# Shaping a Three-Helix Minibinder Against Integration Host Factor Subunit Alpha

The starting design is an 85-residue minibinder with three helices, built against the bacterial protein integration host factor subunit alpha. Every effect reported here rests on how a structure prediction model scores the interface; structures and outcomes alike are computed, not measured.

Target sequence: MTCTKSILIEKISDTFDQHPSQSKEVVETLIEIMKSTLASGEDIMISGFGKFQVIEKTPRKGRNPATGDAMILKKRRVVTFKCAGKLKNKMNQQETRDYEPV

Starting design: SNSSIMKAKIAVILPAILLLYAILLLAEEGEVEAEFEFTEDFLNAMYDFIDDQYPNDEEGEKMKKKSKKLARELFDMAKEEKKKQ

Helix 1 of the binder supplies most of the contact. Its Ile10, Leu14, Leu18 and Leu26 lie against target helices, touching residues such as Phe16, Ile12, Leu30 and Leu38, while Leu20 and Ile23 reach Phe52 on a target strand. The loop after this helix runs along another strand: binder Val32 sits against target Arg77 and Val79, and binder Glu33 and Glu35 form salt bridges with target Arg76 and Lys57. Helix 2 places Phe42, Met46 and Phe49 near target Phe49. Helix 3 adds Leu70 and Leu74 beside target Lys11, with charged residues around them.

Each design below is made from the running best and compared with it.

## 1. Val12Thr/Glu35Gln/Phe42His

This design combines a substitution in helix 1, one in the loop and one in helix 2. Together they are predicted to diminish binding greatly, so the starting design remains the running best. Position 12 has no lasting contact with the target before or after. At position 35, glutamine keeps the contact with target Val78 and the backbone hydrogen bond with Val79, but the salt bridge with target Lys57 is gone. Phe42 touches target Phe49, Phe52 and Phe81; His42 keeps only Phe81. Losing the negative charge at position 35 probably hurts, though the three effects cannot be separated.

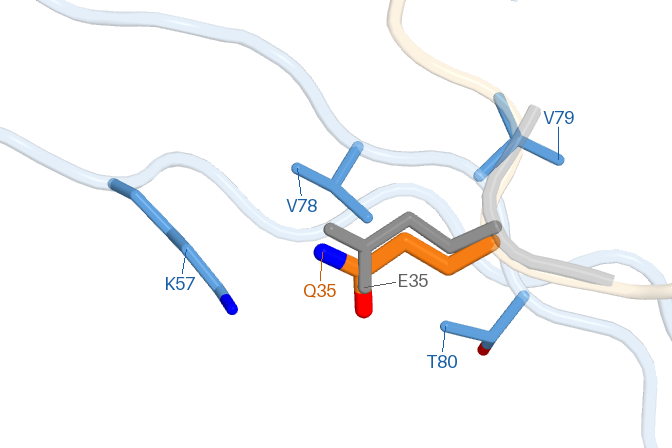
Close-up of Glu35Gln, with the old side chain in gray, the new one in orange and target residues Lys57, Val78, Val79 and Thr80 in blue. Here and below, any dashes link polar atoms that lie close in one sampled model; the text follows the consensus of the predictions, so the two can differ.

## 2. Val32Gln

Here the substitution falls in the loop after helix 1. It is predicted to diminish binding by a large margin and is not carried forward. Val32 rests against target Arg77 and Val79, whereas Gln32 has only a slight contact with Arg77. The whole binder also settles differently, with some helix 1 contacts exchanged for others. A likely reason is polarity: glutamine does not replace valine's nonpolar contact with target Val79.

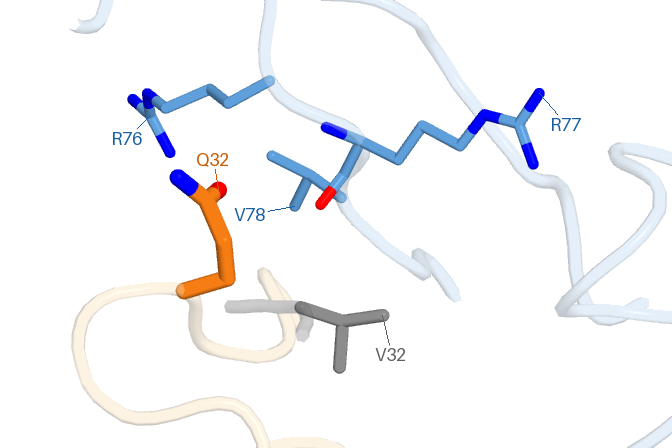
Close-up of Val32Gln, the old binder laid onto the new pose, with target residues Arg76, Arg77 and Val78.

## 3. Ala22Asn

Ala22 lies in helix 1, against target Met34. Changing it to asparagine is predicted to diminish binding greatly, and the running best stands. Asn22 actually touches more of the target, reaching Ile31 as well as Met34. Nearby, however, binder Leu25 loses its contacts with target Met1 and Lys35. The probable problem is a polar amide set among nonpolar side chains, a cost that a list of contacts does not reveal.

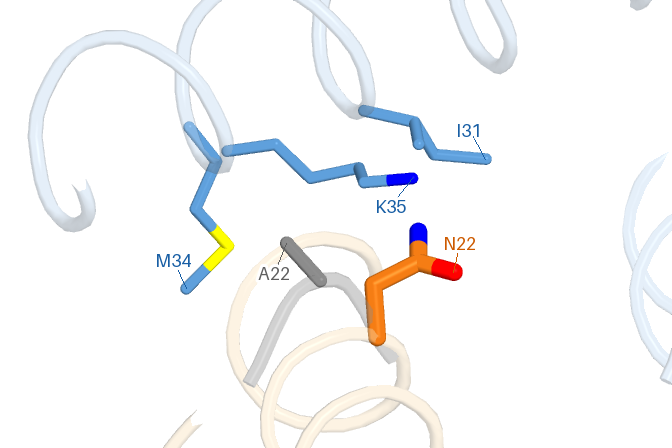
Close-up of Ala22Asn, with target residues Ile31, Met34 and Lys35.

## 4. Leu20Phe/Phe42Leu/Glu81Gln

Three substitutions, one in each helix, are made together. The combination is predicted to boost binding, and it becomes the running best. In helix 1, Phe20 touches target Phe49 as well as Phe52, which Leu20 already met. In helix 2, Leu42 keeps target Phe81 but gives up Phe49 and Phe52. In helix 3, Glu81 contacts target Met1 and hydrogen-bonds to its backbone; Gln81 hydrogen-bonds to target Thr4 instead. The added aromatic contact at position 20 may help, but no design here isolates any of the three.

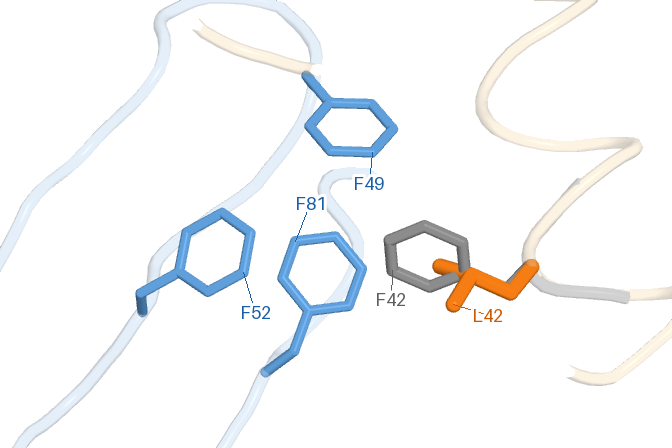
Close-up of Phe42Leu, with target residues Phe49, Phe52 and Phe81.

## 5. Tyr21Leu

Tyr21 sits in helix 1 beside target Thr4 and Leu8. Its substitution by leucine is predicted to diminish binding, so tyrosine stays. Leu21 keeps target Leu8 and gains Leu30, Ile31 and Met34, yet loses Thr4. More nonpolar contact therefore does not bring a better prediction. Perhaps the tyrosine, both aromatic and partly polar, suits the mixed surface of Thr4 and Leu8 better than a purely nonpolar chain.

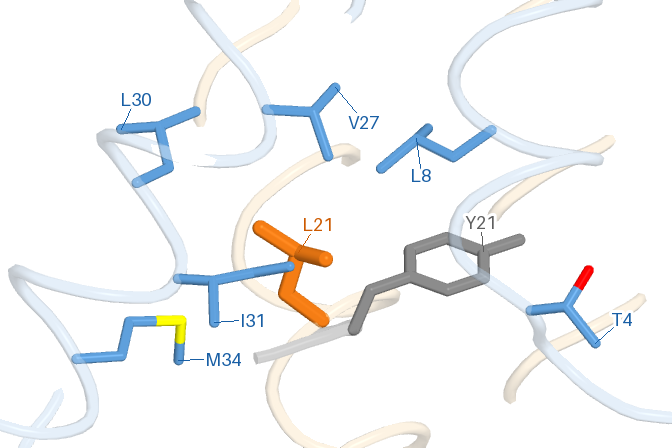
Close-up of Tyr21Leu, with target residues Thr4, Leu8, Val27, Leu30, Ile31 and Met34.

## 6. Ile10Met

Near the start of helix 1, Ile10 rests against target Phe16. Methionine in its place is predicted to leave binding about the same, and the running best is kept. Met10 holds on to Phe16 and also touches target Gln18, while a salt bridge elsewhere, between binder Asp52 and target Lys86, disappears. Since both side chains are nonpolar, either probably serves against the aromatic ring of Phe16.

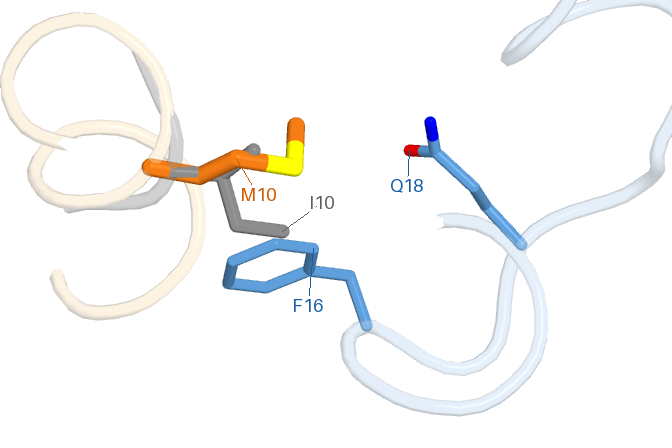
Close-up of Ile10Met, with target residues Phe16 and Gln18.

## 7. Leu26Gln

Toward the end of helix 1, Leu26 lies against target Lys35 and Leu38. Exchanging it for glutamine is predicted to diminish binding greatly; the running best does not change. Gln26 makes no lasting contact with the target. The neighboring salt bridge between binder Glu29 and target Lys35 is lost too, as is the contact of binder Glu73 with target Lys11. The likely reason is that polar glutamine is a poor substitute for leucine beside target Leu38.

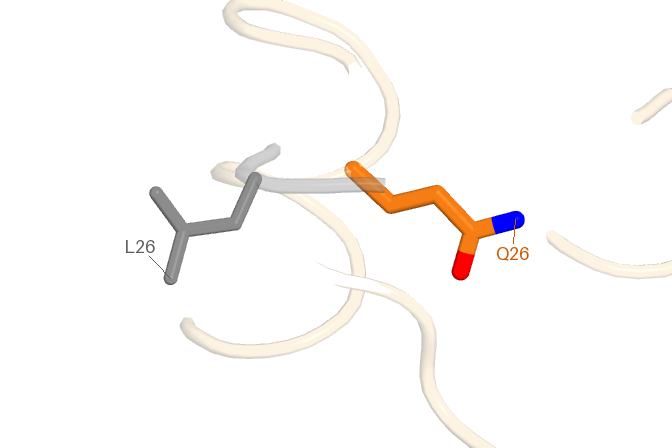
Close-up of Leu26Gln, the old binder laid onto the new pose; no target residue is close enough to be drawn.

## 8. Lys7Leu

Lys7 is in helix 1 but has no lasting contact with the target. Replacing it with leucine is predicted to make no real difference to binding, and the substitution is not adopted. Leu7 makes no lasting contact either. The salt bridge between binder Asp52 and target Lys86 is lost again, without a visible penalty. A position this far from the target probably has little direct influence on the interface.

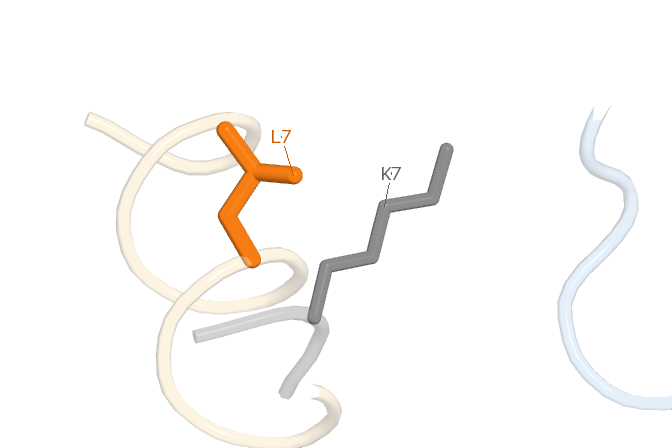
Close-up of Lys7Leu, the old binder laid onto the new pose; no target residue is close enough to be drawn.

## 9. Leu19Ala

In the middle of helix 1, Leu19 touches target Met34, Ile44, Ile46 and Phe52. Cutting it back to alanine is predicted to boost binding, and this design becomes the running best. Ala19 keeps only Phe52, although the neighboring binder Ala22 now touches Met34. The contacts do not explain the gain. One possibility is that a smaller side chain fits this spot with less crowding.

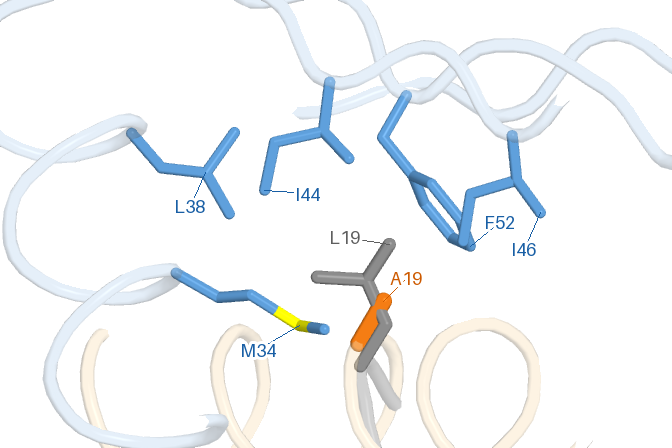
Close-up of Leu19Ala, with target residues Met34, Leu38, Ile44, Ile46 and Phe52.

## 10. Ile23Gln/Glu35Asn/Asp52Ser

These substitutions fall in helix 1, the loop and helix 2. As a set they are predicted to diminish binding by a large margin, leaving the running best in place. Ile23 touches target Leu38, Phe52 and Val79; Gln23 holds none of them. Asn35 keeps the backbone hydrogen bond with target Val79 and the contact with Val78, but not the salt bridge with Lys57. Asp52 has only a faint contact with the target, and Ser52 has none. The binder also shifts its position. Polar Gln23 is a plausible source of trouble, but the set does not isolate it.

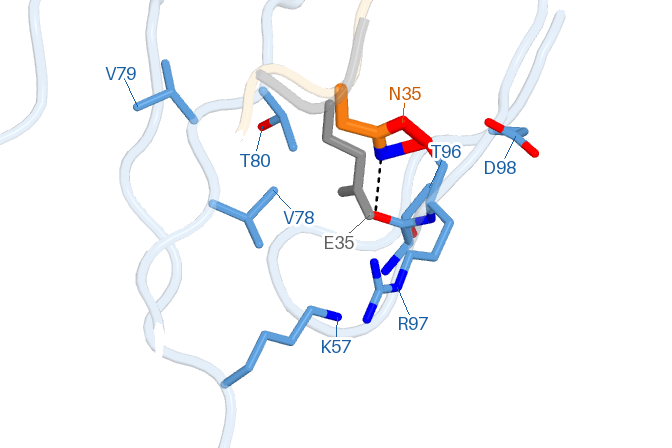
Close-up of Glu35Asn, with target residues Lys57, Val78, Val79, Thr80, Thr96, Arg97 and Asp98.

## 11. Leu14Arg

Leu14, in helix 1, lies against target Ile12. Arginine here is predicted to diminish binding, so leucine is retained. Arg14 still touches Ile12, but the hydrogen bond between binder Gln81 and target Thr4 is lost. A charged side chain probably suits nonpolar Ile12 less well than leucine does.

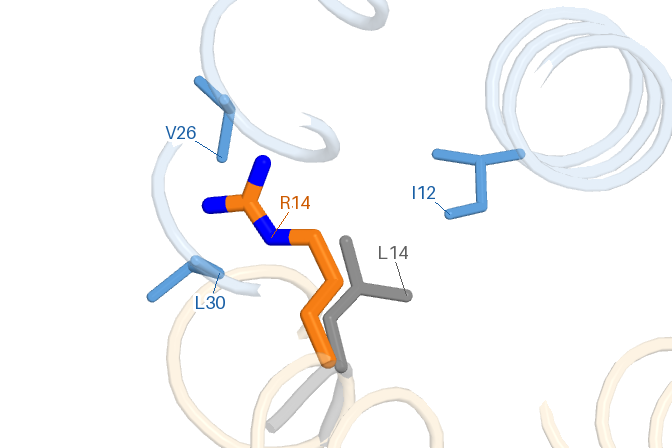
Close-up of Leu14Arg, with target residues Ile12, Val26 and Leu30.

## 12. Ala19Val/Asp41Met/Leu74Ile

One substitution is made in each helix. The trio is predicted to diminish binding greatly, and the running best is unchanged. In the running best, Ala19 touches target Phe52, Asp41 grazes Met91 and Leu74 rests against Leu8. For the new design the model gives no dependable placement of the binder, so there are no new contacts to compare, and the result cannot be assigned to any one substitution.

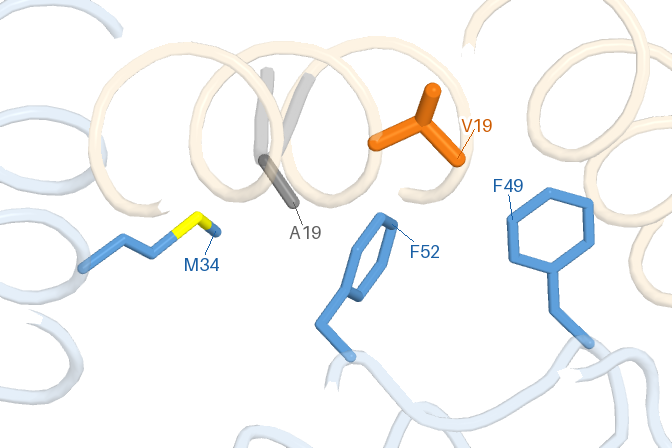
Close-up of Ala19Val, the variant laid onto the earlier design's pose, with target residues Met34, Phe49 and Phe52.

## 13. Leu70Phe

Leu70, in helix 3, nestles among target Lys11, Ile12, Thr15 and Phe16. Phenylalanine at this position is predicted to diminish binding, and the substitution is dropped. Phe70 keeps the first three contacts but loses Phe16, and binder Leu18 loses target Val27. The bulkier aromatic ring may simply fit this site less well.

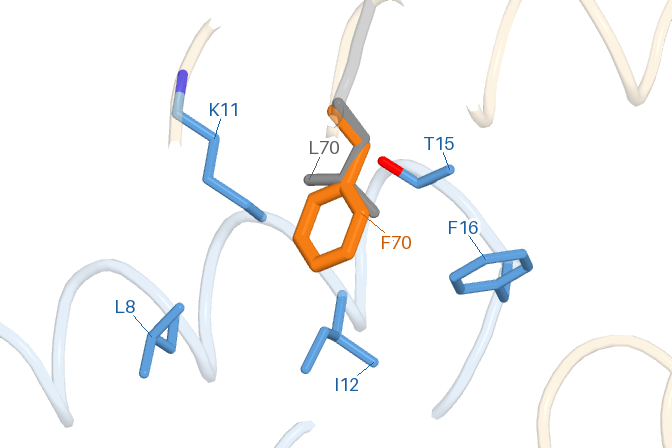
Close-up of Leu70Phe, with target residues Leu8, Lys11, Ile12, Thr15 and Phe16.

## 14. Glu29Lys/Val32Thr/Leu74Glu

This design changes the end of helix 1, the loop and helix 3. The combined effect is predicted to diminish binding greatly, so the running best holds. Glu29 forms a salt bridge with target Lys35; Lys29 makes no lasting contact. Thr32 keeps only slight contact with target Arg77 and Val79. Glu74, by contrast, stays against target Leu8 and gains a salt bridge with Lys11. The binder shifts as well. Placing a positive charge near target Lys35 is a likely handicap, though its share is unknown.

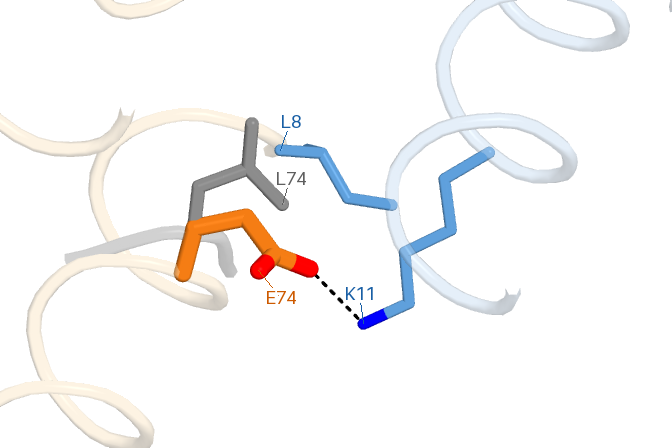
Close-up of Leu74Glu, with target residues Leu8 and Lys11.

## 15. Leu14Phe/Phe49Leu/Leu74Glu

Again each helix receives one substitution. Together they are predicted to diminish binding by a large margin, and none is carried forward. Before the change, Leu14 meets target Ile12, Phe49 meets target Gly48, Phe49 and Leu87, and Leu74 meets target Leu8. The model cannot place the new design reliably, so its contacts offer no explanation and the three effects remain entangled.

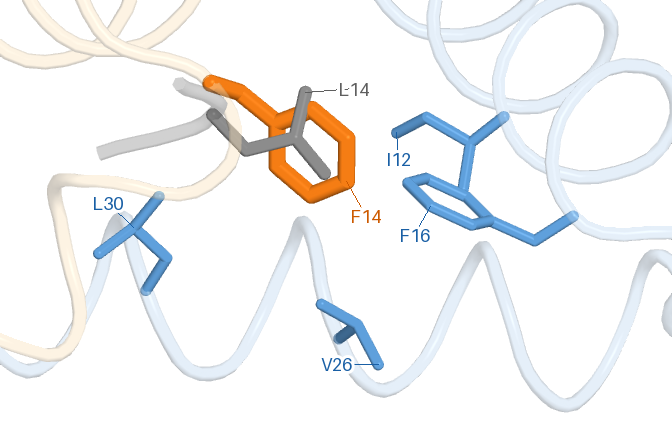
Close-up of Leu14Phe, with target residues Ile12, Phe16, Val26 and Leu30.

## 16. Pro15Ala

Pro15 lies in helix 1, against target Leu30 and Met34. Alanine in its place is predicted to boost binding, and the design becomes the running best. Ala15 has only light contact with Leu30, Met34 and Ile46, and binder Glu73 no longer lies against target Lys11. Contacts alone do not account for the gain; the smaller side chain may ease the fit.

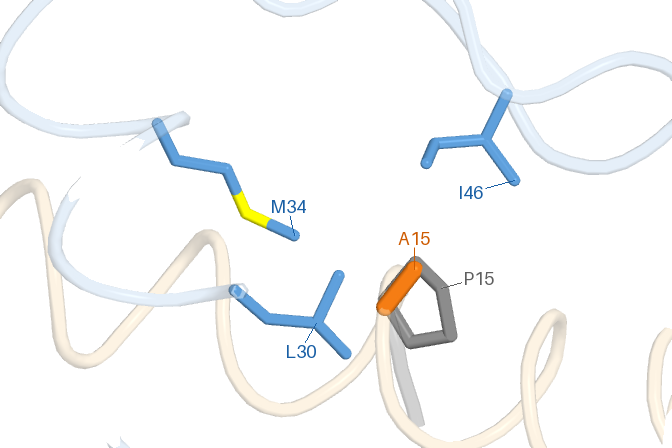
Close-up of Pro15Ala, with target residues Leu30, Met34 and Ile46.

## The Best Design

The best design is the last one, carrying Pro15Ala, Leu19Ala, Leu20Phe, Phe42Leu and Glu81Gln. It is predicted to bind far better than the starting design, and its modelled interface is confident.

Final design: SNSSIMKAKIAVILAAILAFYAILLLAEEGEVEAEFEFTEDLLNAMYDFIDDQYPNDEEGEKMKKKSKKLARELFDMAKEQKKKQ

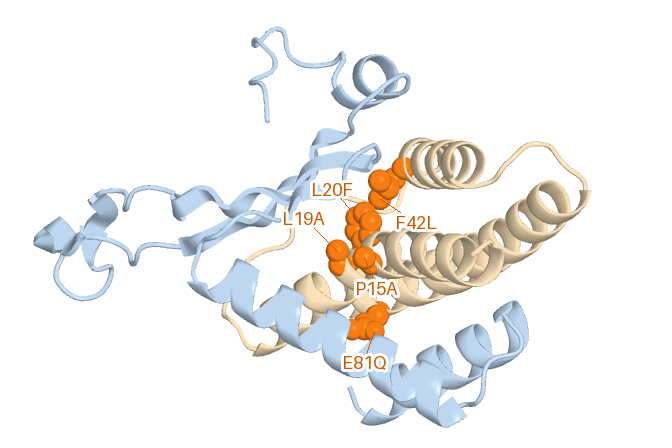
The whole final complex, with the target in pale blue, the binder in pale orange and the side chains that differ from the start as orange spheres.

## What This Target Wants from a Binder

The predictions favor a largely nonpolar helix 1 against the target's helices. Leucine is preferred to arginine at position 14 and to glutamine at 26, and alanine to asparagine at 22. Position 10 accepts isoleucine or methionine against target Phe16. Position 21 favors tyrosine over leucine, even though leucine touches more residues. Small alanine is favored at 15 and 19, so filling space is not always rewarded.

In the loop, position 32 calls for a nonpolar side chain such as valine. Glutamate at 29, 33 and 35 matches target Lys35, Arg76 and Lys57. Keeping these charges is sensible, but 29 and 35 were changed only alongside other residues, and 33 never was.

In helix 3, leucine is favored over phenylalanine at 70. Leucine at 74 is a cautious choice, since its replacements came only in combinations that fared badly. The same doubt covers isoleucine at 23 and phenylalanine at 49. Phenylalanine at 20, leucine at 42 and glutamine at 81 improved the prediction as a group, so their separate worth is unknown.

Above all, the predictions advise against putting polar or charged side chains into the nonpolar parts of this interface, and against judging a substitution by its number of contacts alone.